# Mutations in a minibinder against a UPF0102 protein

The target is the UPF0102 protein SAMN05421779_104404 from Rhodospirillales.

Target sequence: MIETPPTADSKGRRAENVAALTLRFLGWQIEARRFTSGRGSGAGEVDLVARKGPVLAFIEVKARPTTTEALEAVTADQRQRIARAAEGWIAKHPSDAQAQIRFDVIAVPASGRPLHLADAWRPEPEDSAKPRERWRGFAQNT

Starting minibinder, 80 residues: DDDEDDVYESLDPKEKKVYKKFASIKEELKKIFKAKGKKAKKKKKEKSSEVEALVDAIIDKLADILFDLFWIYLQKLMSQ

A model of the two together, with the target as the first chain:
């Protein structure tokens, strides 16, 4: 409808930019945006990779009014792709196997402040004793 | 790489100025509390790691408060 020649992704990218701005202000270091890993059909993908202290978070951003709706918008297929991105990250950065691996969601509502849901979900399938046991100790009920 | 520029390019000039002002305040407060933490570690009255954790927690809380204020002010600018 509207022509946007110089900033082709500007509308679609504002939610990610707002999330990154929020994270940086709150002391997070953005390690990567739109990180992909691996080759072929086993590739992973995640919106943001961010670090704060011992935590390394793989973060999906959803333009939704609540964290509940944002979490619901992260499909099972996306969770698998994000988990693969985390595995690929560790393969490329082996020292980060020592980090507290976390999977977060940021909801970016149309109005109001971005909402960061820490430890939003955990990978289900392969339960090999790895960073998952570290992040599995984090209770979502508290 | 280009992520820093993307953040600033998604904000108009007034929004960038407000963000920088609040970020500057945050950085000044961080420096103050880090300096006080170093004095506490030098005196060795408390465990060194406990003081560091307390300083970091205080900085995190201040950053949360400053971000909330920034966001409120930003919404006022966008209503113009």
């Amino acid at each position: 409808m509207i022509e946007t020649p110089p900033t082709a992704d500007s509308k679609g990218r504002r939610a990610e930019n707002v999330a990154a701005l929020t994270l940086r202000f709150l002391g997070w270091q953005i390690e990567a945006r739109r990180f992909t890993s691996g080759r072929g059909s086993g590739a992973g993908e995640v919106d943001l990779v961010a670090r704060k202290g011992p935590v390394l978070a793989f973060i999906e951003v959803k333009a939704r009014p609540t964290t509940t709706e944002a979490l619901e918008a992260v499909t099972a297929d996306q969770r698998q792709r994000i988990a693969r991105a985390a595995e690929g990250w560790i393969a490329k950065h082996p020292s980060d196997a020592q980090a507290q691996i976390r999977f977060d969601v940021i909801a970016v509502p149309a109005s109001g402040r971005p909402l960061h849901l820490a430890d939003a979900w955990r990978p289900e399938p392969e339960d090999s004793a790895k960073p998952r046991e570290r992040w599995r100790g984090f209770a979502q009920n508290t | 790489d280009d992520d820093e520029d993307d953040v600033y390019e998604s904000l108009d000039p007034k929004e960038k100025k407000v963000y920088k002002k609040f970020a500057s305040i945050k950085e000044e407060l961080k420096k103050i509390f880090k300096a006080k933490g170093k004095k506490a570690k030098k005196k060795k009255k408390e465990k060194s790691s406990e003081v560091e954790a307390l300083v970091d927690a205080i900085i995190d809380k201040l950053a949360d408060i400053l971000f909330d204020l920034f966001w409120i002010y930003l919404q006022k600018l966008m209503s113009q």

All structures and binding effects described here are predicted by computation, and none has been measured in a laboratory.

## Tryptophan in place of Phe67

In the starting design, the first template, Phe67 of helix 3 rests against target Thr22 and Phe25. According to the prediction, tryptophan here makes the binder far better at holding the target.

Trp67 keeps both contacts, reaches target Leu21, Leu26 and Arg113, and hydrogen-bonds to Thr22. Binder Asp68 gains packing against target Arg113, while binder Trp71 loses a hydrogen bond to the backbone of target Gly112. The indole probably suits this site because it covers more nonpolar surface and offers an NH donor that phenylalanine lacks. This variant becomes the template.

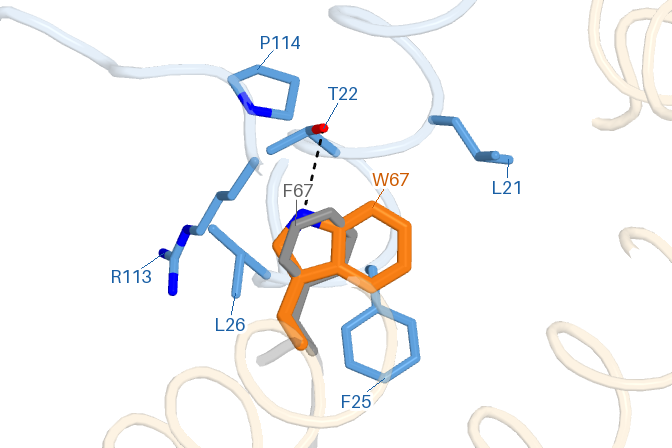
Tryptophan (orange) in place of Phe67 (gray), with target Leu21, Thr22, Phe25, Leu26, Arg113 and Pro114 in blue. Dashes in these pictures mark polar contacts in a single prediction; the description keeps to bonds found in a majority of the models.

## Serine in place of Asp60, tyrosine in place of Asp68

These helix 3 aspartates form salt bridges with target Lys52 and Arg113, respectively. Built from the template, the variant is predicted to be much the weaker binder. It cannot be placed reliably on the target. Removing two complementary charges is a plausible cause, though their effects cannot be separated.

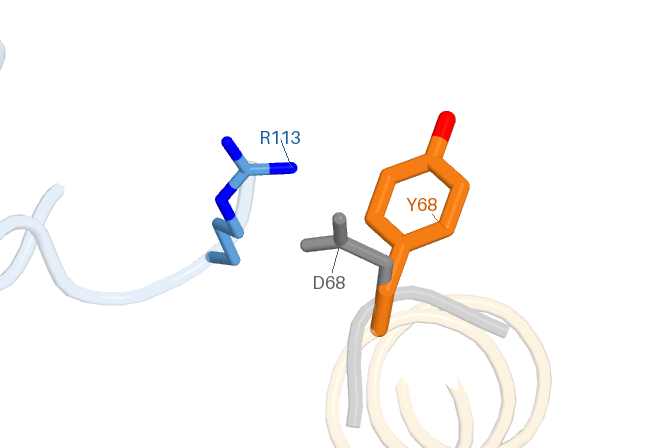
Tyrosine in place of Asp68, beside target Arg113.

## Lysines in place of Asp2 and Ala53, tyrosine in place of Ala63

Binder Asp2 (helix 1) and Ala53 (helix 3) make no lasting contact, while Ala63 (helix 3) grazes target Phe25 and Leu26. Predicted affinity after these mutations is greatly reduced.

The new residues add no contacts. Binder Asp60 loses its salt bridge to target Lys52, and binder Asp64 loses a salt bridge and a backbone hydrogen bond to target Arg113. The bulky tyrosine may displace helix 3, or the added positive charge may disfavor this basic patch.

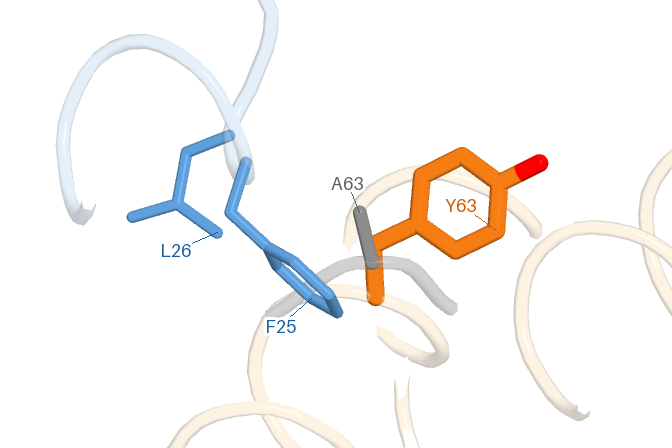
Tyrosine in place of Ala63, near target Phe25 and Leu26.

## Leucine in place of Phe22, isoleucine in place of Asp64

Binder Phe22 in helix 2 lies against target Phe25, and Asp64 in helix 3 makes both of its polar links to target Arg113. Modelled binding shows a large loss relative to the template. No dependable bound structure emerges, possibly because an aromatic contact and a charge pair are removed together.

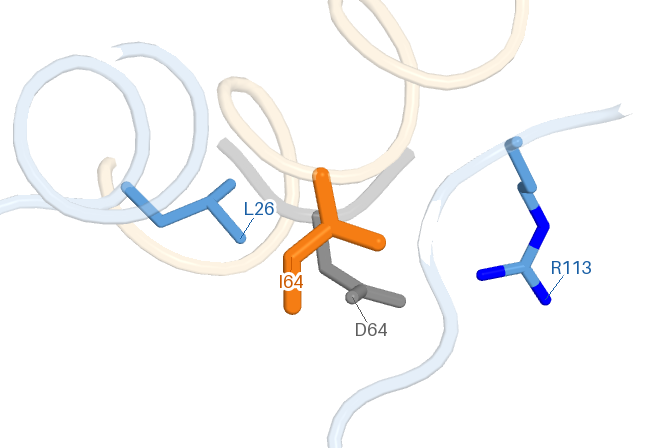
Isoleucine in place of Asp64, with target Leu26 and Arg113.

## Tyrosine in place of Phe22

This mutation adds a hydroxyl to the binder ring that meets target Phe25. The prediction is that it makes the binder far worse at holding the target. Tyr22 still touches target Phe25, but binder Asp64 loses its backbone hydrogen bond to target Arg113. The hydroxyl may be poorly accommodated among nonpolar neighbors, although the contacts hardly explain so large an effect.

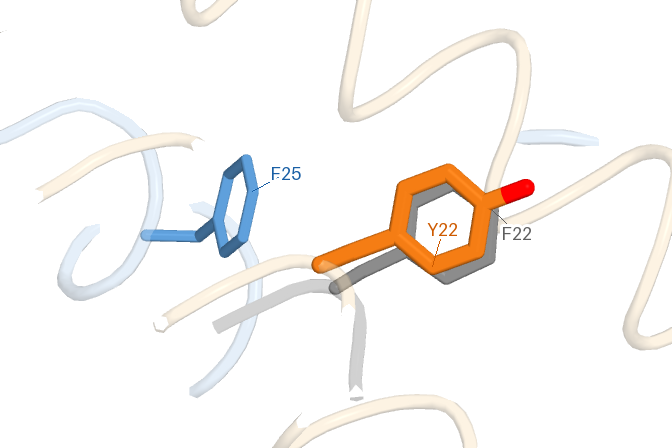
Tyrosine in place of Phe22, beside target Phe25.

## Methionine in place of Asp6, leucine in place of Tyr8

Neither original residue, both in helix 1, touches the target steadily. Compared with its template, this variant is expected to be the stronger binder. Leu8 now meets target Leu21, while Met6 has no steady partner. The added hydrophobic contact is the likeliest explanation, but a contribution from position 6 cannot be excluded. Both mutations join Trp67 in the template.

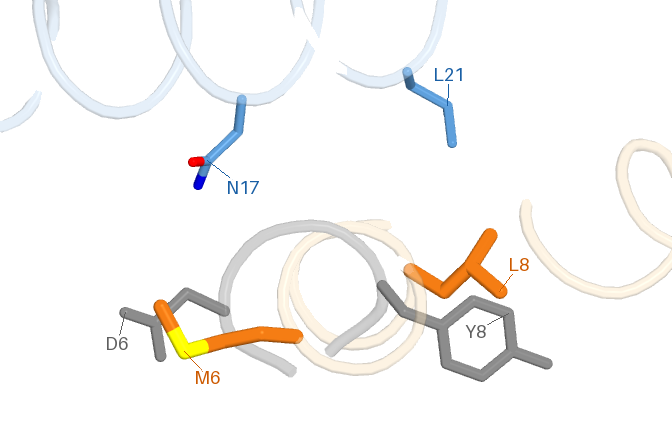
Leucine in place of Tyr8 and methionine in place of Asp6, with target Asn17 and Leu21.

## Isoleucine in place of Glu4

Glu4 in helix 1 only brushes target Arg24. Computed affinity after the mutation is essentially unchanged. Ile4 lies against target Leu21 and Arg24, but this packing may merely offset the loss of a negative charge near arginine. The template retains Glu4.

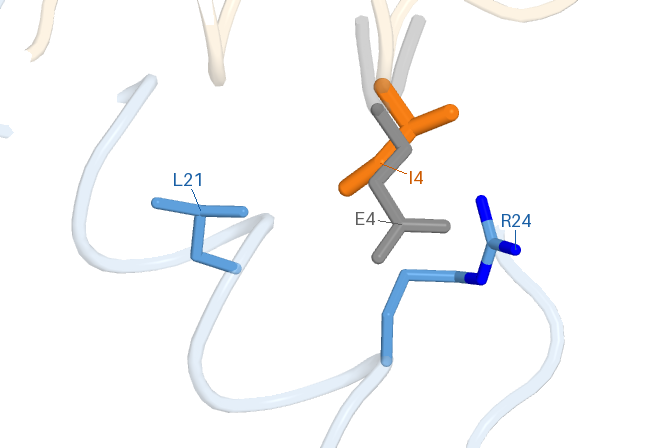
Isoleucine in place of Glu4, with target Leu21 and Arg24.

## Tyrosine in place of Leu8, threonine in place of Ser10, histidine in place of Phe22

In helix 1, Leu8 contacts target Leu21 and Ser10 skims target Asn17; in helix 2, Phe22 meets target Phe25. Against the template, the variant's predicted affinity is far lower. Its position on the target is uncertain. Undoing the leucine and placing a more polar ring at position 22 may weaken two hydrophobic contacts at once.

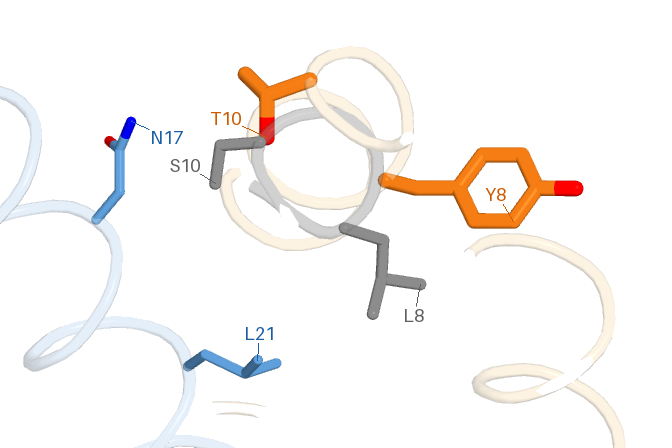
Threonine in place of Ser10 and tyrosine in place of Leu8, with target Asn17 and Leu21.

## Glutamate in place of Asp3, phenylalanine in place of Trp67

Asp3 in helix 1 forms a salt bridge with target Arg24, and binder Trp67 spans target Leu21, Thr22, Phe25, Leu26 and Arg113. The computed result for binding is a large loss relative to the template.

Glu3 touches target Arg24 without the salt bridge, and Phe67 gives up target Leu21, Leu26 and the Thr22 hydrogen bond. Binder Asp64 loses its backbone hydrogen bond, and helix 1 contacts shift around target Asn17 and Ala20. Given the earlier effect of tryptophan alone, its removal probably accounts for much of the decline.

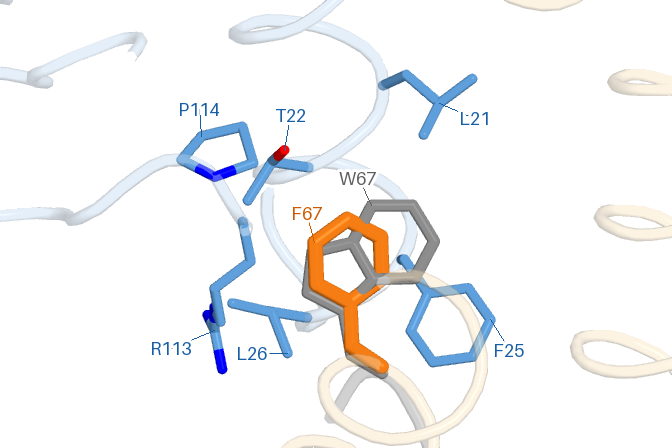
Phenylalanine in place of Trp67, among target Leu21, Thr22, Phe25, Leu26 and Arg113.

## Tryptophan in place of Tyr19, glutamine in place of Trp71

Tyr19 in helix 2 touches target Leu21 and Phe25, while Trp71 in helix 3 covers target Val18, Gly112, Arg113 and Pro114. According to the prediction, these mutations leave the binder far worse at holding the target. No reliable complex is obtained. Glutamine presumably cannot replace the broad indole surface, and tryptophan may crowd position 19.

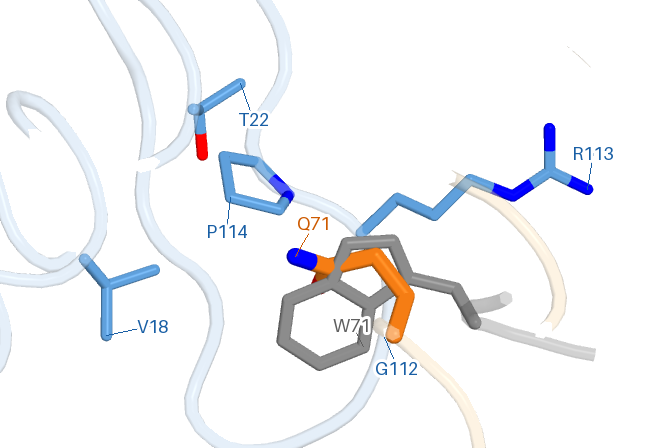
Glutamine in place of Trp71, with target Val18, Gly112, Arg113 and Pro114.

## Valine in place of Phe22, glutamate in place of Asp64, phenylalanine in place of Trp71

The original residues engage, respectively, target Phe25, Arg113, and Val18 together with the Gly112 to Pro114 loop. The variant is modelled as a much weaker binder than its template.

Val22 still meets target Phe25. Glu64 keeps the salt bridge and touches target Leu26 but lacks the backbone hydrogen bond, and Phe71 holds the loop but misses target Val18. Each mutation preserves chemical class, which suggests that size and shape also matter.

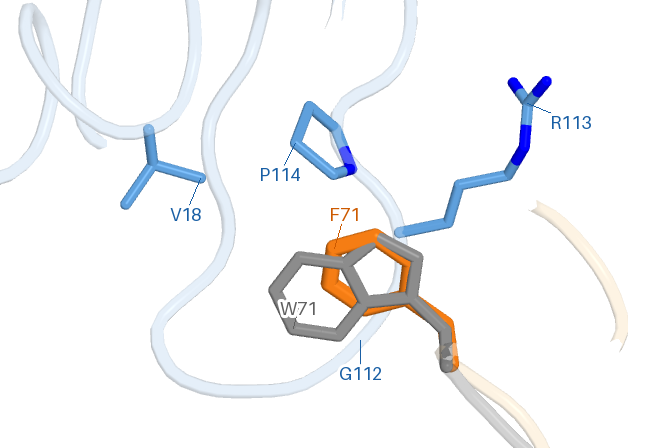
Phenylalanine in place of Trp71, with target Val18, Gly112, Arg113 and Pro114.

## Isoleucine in place of Val7, phenylalanine in place of Ser10, serine in place of Tyr19

Val7 in helix 1 contacts target Asn17 and Leu21, binder Ser10 grazes that asparagine, and binder Tyr19 spans target Leu21 and Phe25. Expected affinity after these mutations is sharply reduced. With no trustworthy bound arrangement, the cause is conjectural: serine may leave a gap, or phenylalanine may be too bulky beside target Asn17.

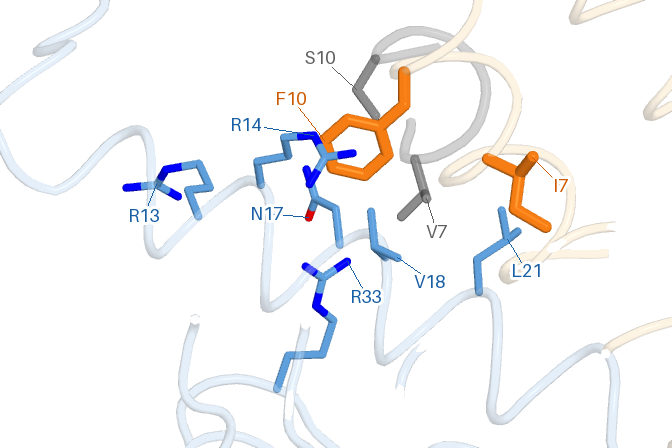
Isoleucine in place of Val7 and phenylalanine in place of Ser10, overlaid on the template's pose near target Arg14, Asn17, Val18 and Leu21.

## Asparagine in place of Leu11

Leu11, in the loop after helix 1, leans on target Leu21. The variant's computed affinity is far lower than the template's. This single mutation is enough to leave the binding mode unresolved. Because asparagine is close to leucine in size but polar, the position probably needs a hydrophobic side chain.

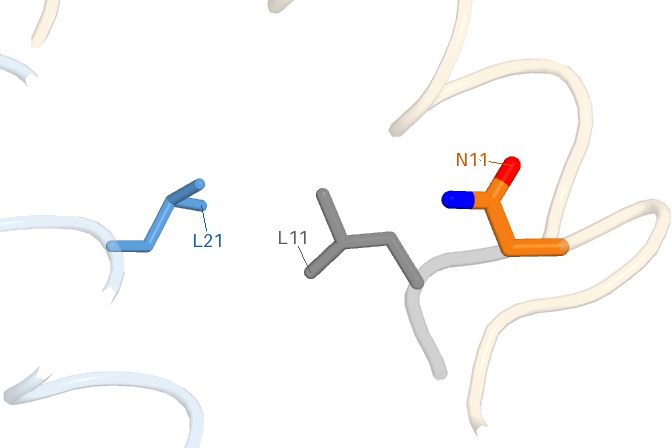
Asparagine in place of Leu11, overlaid on the template's pose beside target Leu21.

## Asparagine in place of Val7, tryptophan in place of Tyr19, threonine in place of Trp71

Binder Val7 and Tyr19 together cover target Asn17, Leu21 and Phe25, while binder Trp71 bridges target Val18 and the Arg113 loop. Predicted binding shows a large loss relative to the template. The variant has no well-defined placement. Small polar residues at positions 7 and 71 probably remove useful nonpolar surface, although Trp19 may also contribute.

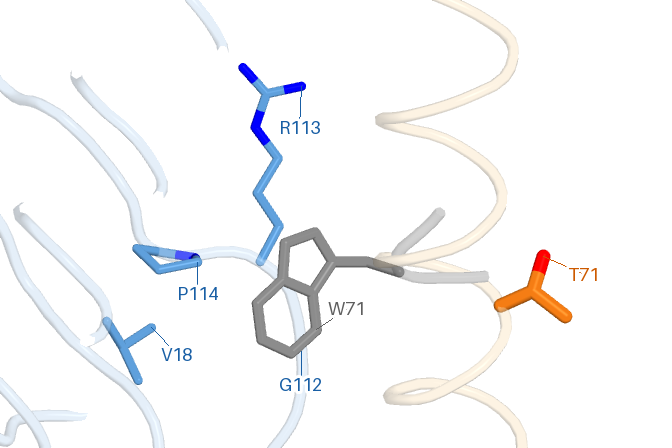
Threonine in place of Trp71, overlaid on the template's pose near target Val18, Gly112, Arg113 and Pro114.

## Tyrosine in place of Asp64

Binder Asp64, with its salt bridge and backbone hydrogen bond to target Arg113, is here mutated alone. In the prediction, tyrosine makes the binder worse at holding the target. Tyr64 touches target Leu26 but makes neither polar link, and binder Trp67 loses its hydrogen bond to target Thr22. The new packing apparently does not repay these losses.

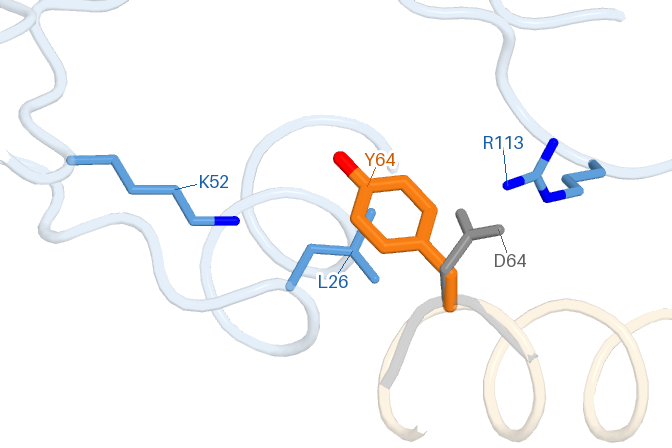
Tyrosine in place of Asp64, with target Leu26, Lys52 and Arg113.

## Asparagine in place of Ser10, leucine in place of Phe22, phenylalanine in place of Trp67

Binder Ser10 lightly touches target Asn17, while binder Phe22 and Trp67 share target Phe25, the tryptophan also covering the surrounding patch. Made from the template, this variant is predicted to be the weaker binder by a wide margin.

Asn10 and Leu22 keep their predecessors' contacts, but Phe67 reaches only target Thr22 and Phe25. At target Arg113, binder Asp64 loses its hydrogen bond and binder Asp68 its packing. Binder Val7 trades target Asn17 for Ala20 and Arg24, and binder Tyr19 gains a hydrogen bond to the backbone of target Leu21. The missing indole is again a likely contributor to the loss.

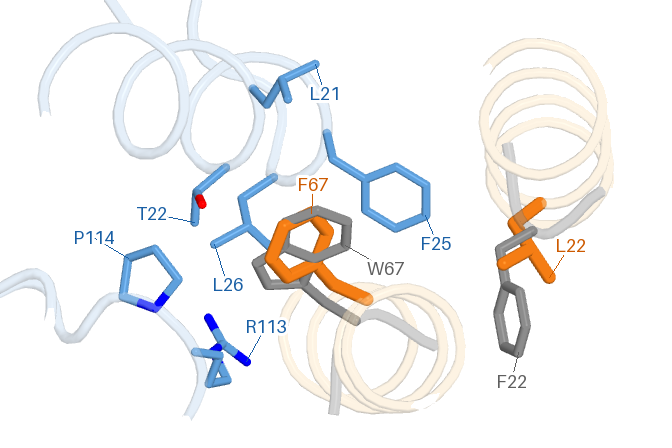
Phenylalanine in place of Trp67 and leucine in place of Phe22, with target Leu21, Thr22, Phe25, Leu26 and Arg113.

## Glutamate in place of Asp3, leucine in place of Phe22, arginine in place of Lys26

Binder Asp3 pairs with target Arg24. In helix 2, Phe22 and Lys26 both contact target Phe25, and the lysine hydrogen-bonds to its backbone. Modelled affinity after these mutations is greatly reduced.

All those contacts persist, and Glu3 adds target Ile30, so the mutated sites offer no clear explanation. However, binder Asp64 and Asp68 again lose their hydrogen bond and packing, respectively, at target Arg113. Binder Phe22 may therefore help to position helix 3.

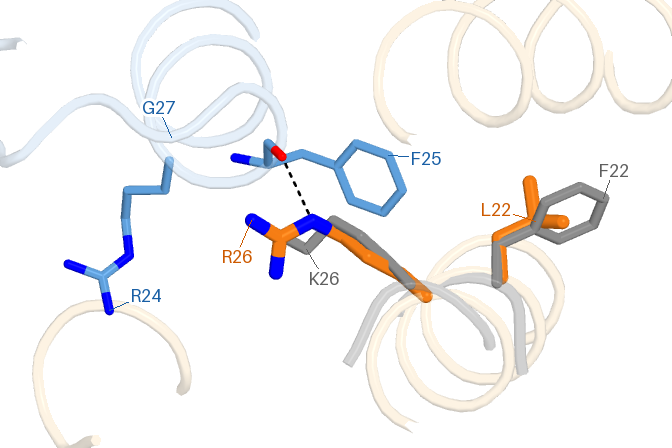
Arginine in place of Lys26 and leucine in place of Phe22, with target Arg24, Phe25 and Gly27.

## Leucine in place of Val7, phenylalanine in place of Leu11, arginine in place of Lys34

Binder Val7 touches target Asn17 and shares target Leu21 with binder Leu11, while Lys34 in helix 2 has no steady partner on the target. The predicted result for binding is a gain over the template.

Leu7 keeps both contacts and adds target Ala20, Phe11 rests on target Leu21, and Arg34 remains unengaged. The larger hydrophobic side chains probably cover the target helix more fully, though no mutation is tested alone. All three are carried forward.

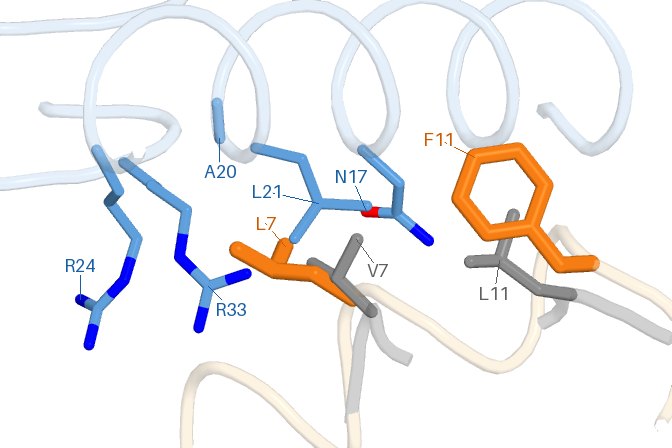
Leucine in place of Val7 and phenylalanine in place of Leu11, with target Asn17, Ala20 and Leu21.

## The accumulated mutations

The best design overall carries Met6, Leu7, Leu8, Phe11, Arg34 and Trp67. Its interface is modelled with confidence, and it is predicted to bind far better than the starting design.

Final sequence: DDDEDMLLESFDPKEKKVYKKFASIKEELKKIFRAKGKKAKKKKKEKSSEVEALVDAIIDKLADILWDLFWIYLQKLMSQ

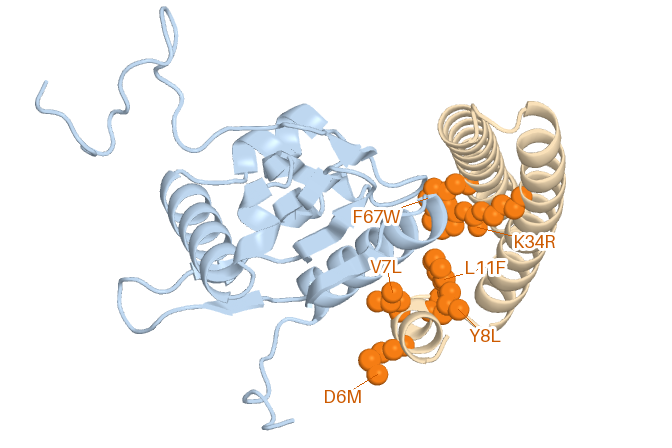
The final complex, with the target pale blue, the binder pale orange and the side chains that differ from the start as orange spheres.

The predictions favor a binder that surrounds target Leu21 and Phe25 with nonpolar side chains and also secures the Arg113 loop. Tryptophan at binder position 67 has the clearest support, since it touches both regions and hydrogen-bonds to target Thr22. Around target Leu21, the preferred binder residues are leucines at 7 and 8 and phenylalanine at 11, with Ser10 hydrogen-bonding to target Asn17 nearby. Target Phe25 is enclosed by binder Tyr19, Phe22, Lys26 and Leu66, while binder Trp71 links target Val18 to the loop. Aspartates supply the complementary charges, at binder position 60 for target Lys52 and at 64 and 68 for target Arg113.

Single mutations argue against polar asparagine at binder position 11 and against tyrosine at 22 or 64. Every variant that replaces binder Tyr19, Phe22, Asp60, Asp68 or Trp71 is predicted to bind far worse, although among these only Phe22 is mutated alone. Extra packing is no guarantee of a gain, as isoleucine at position 4 shows. What the predictions favor is fuller hydrophobic coverage of the target helix that leaves the aromatic contacts and the polar links to target Lys52 and Arg113 intact.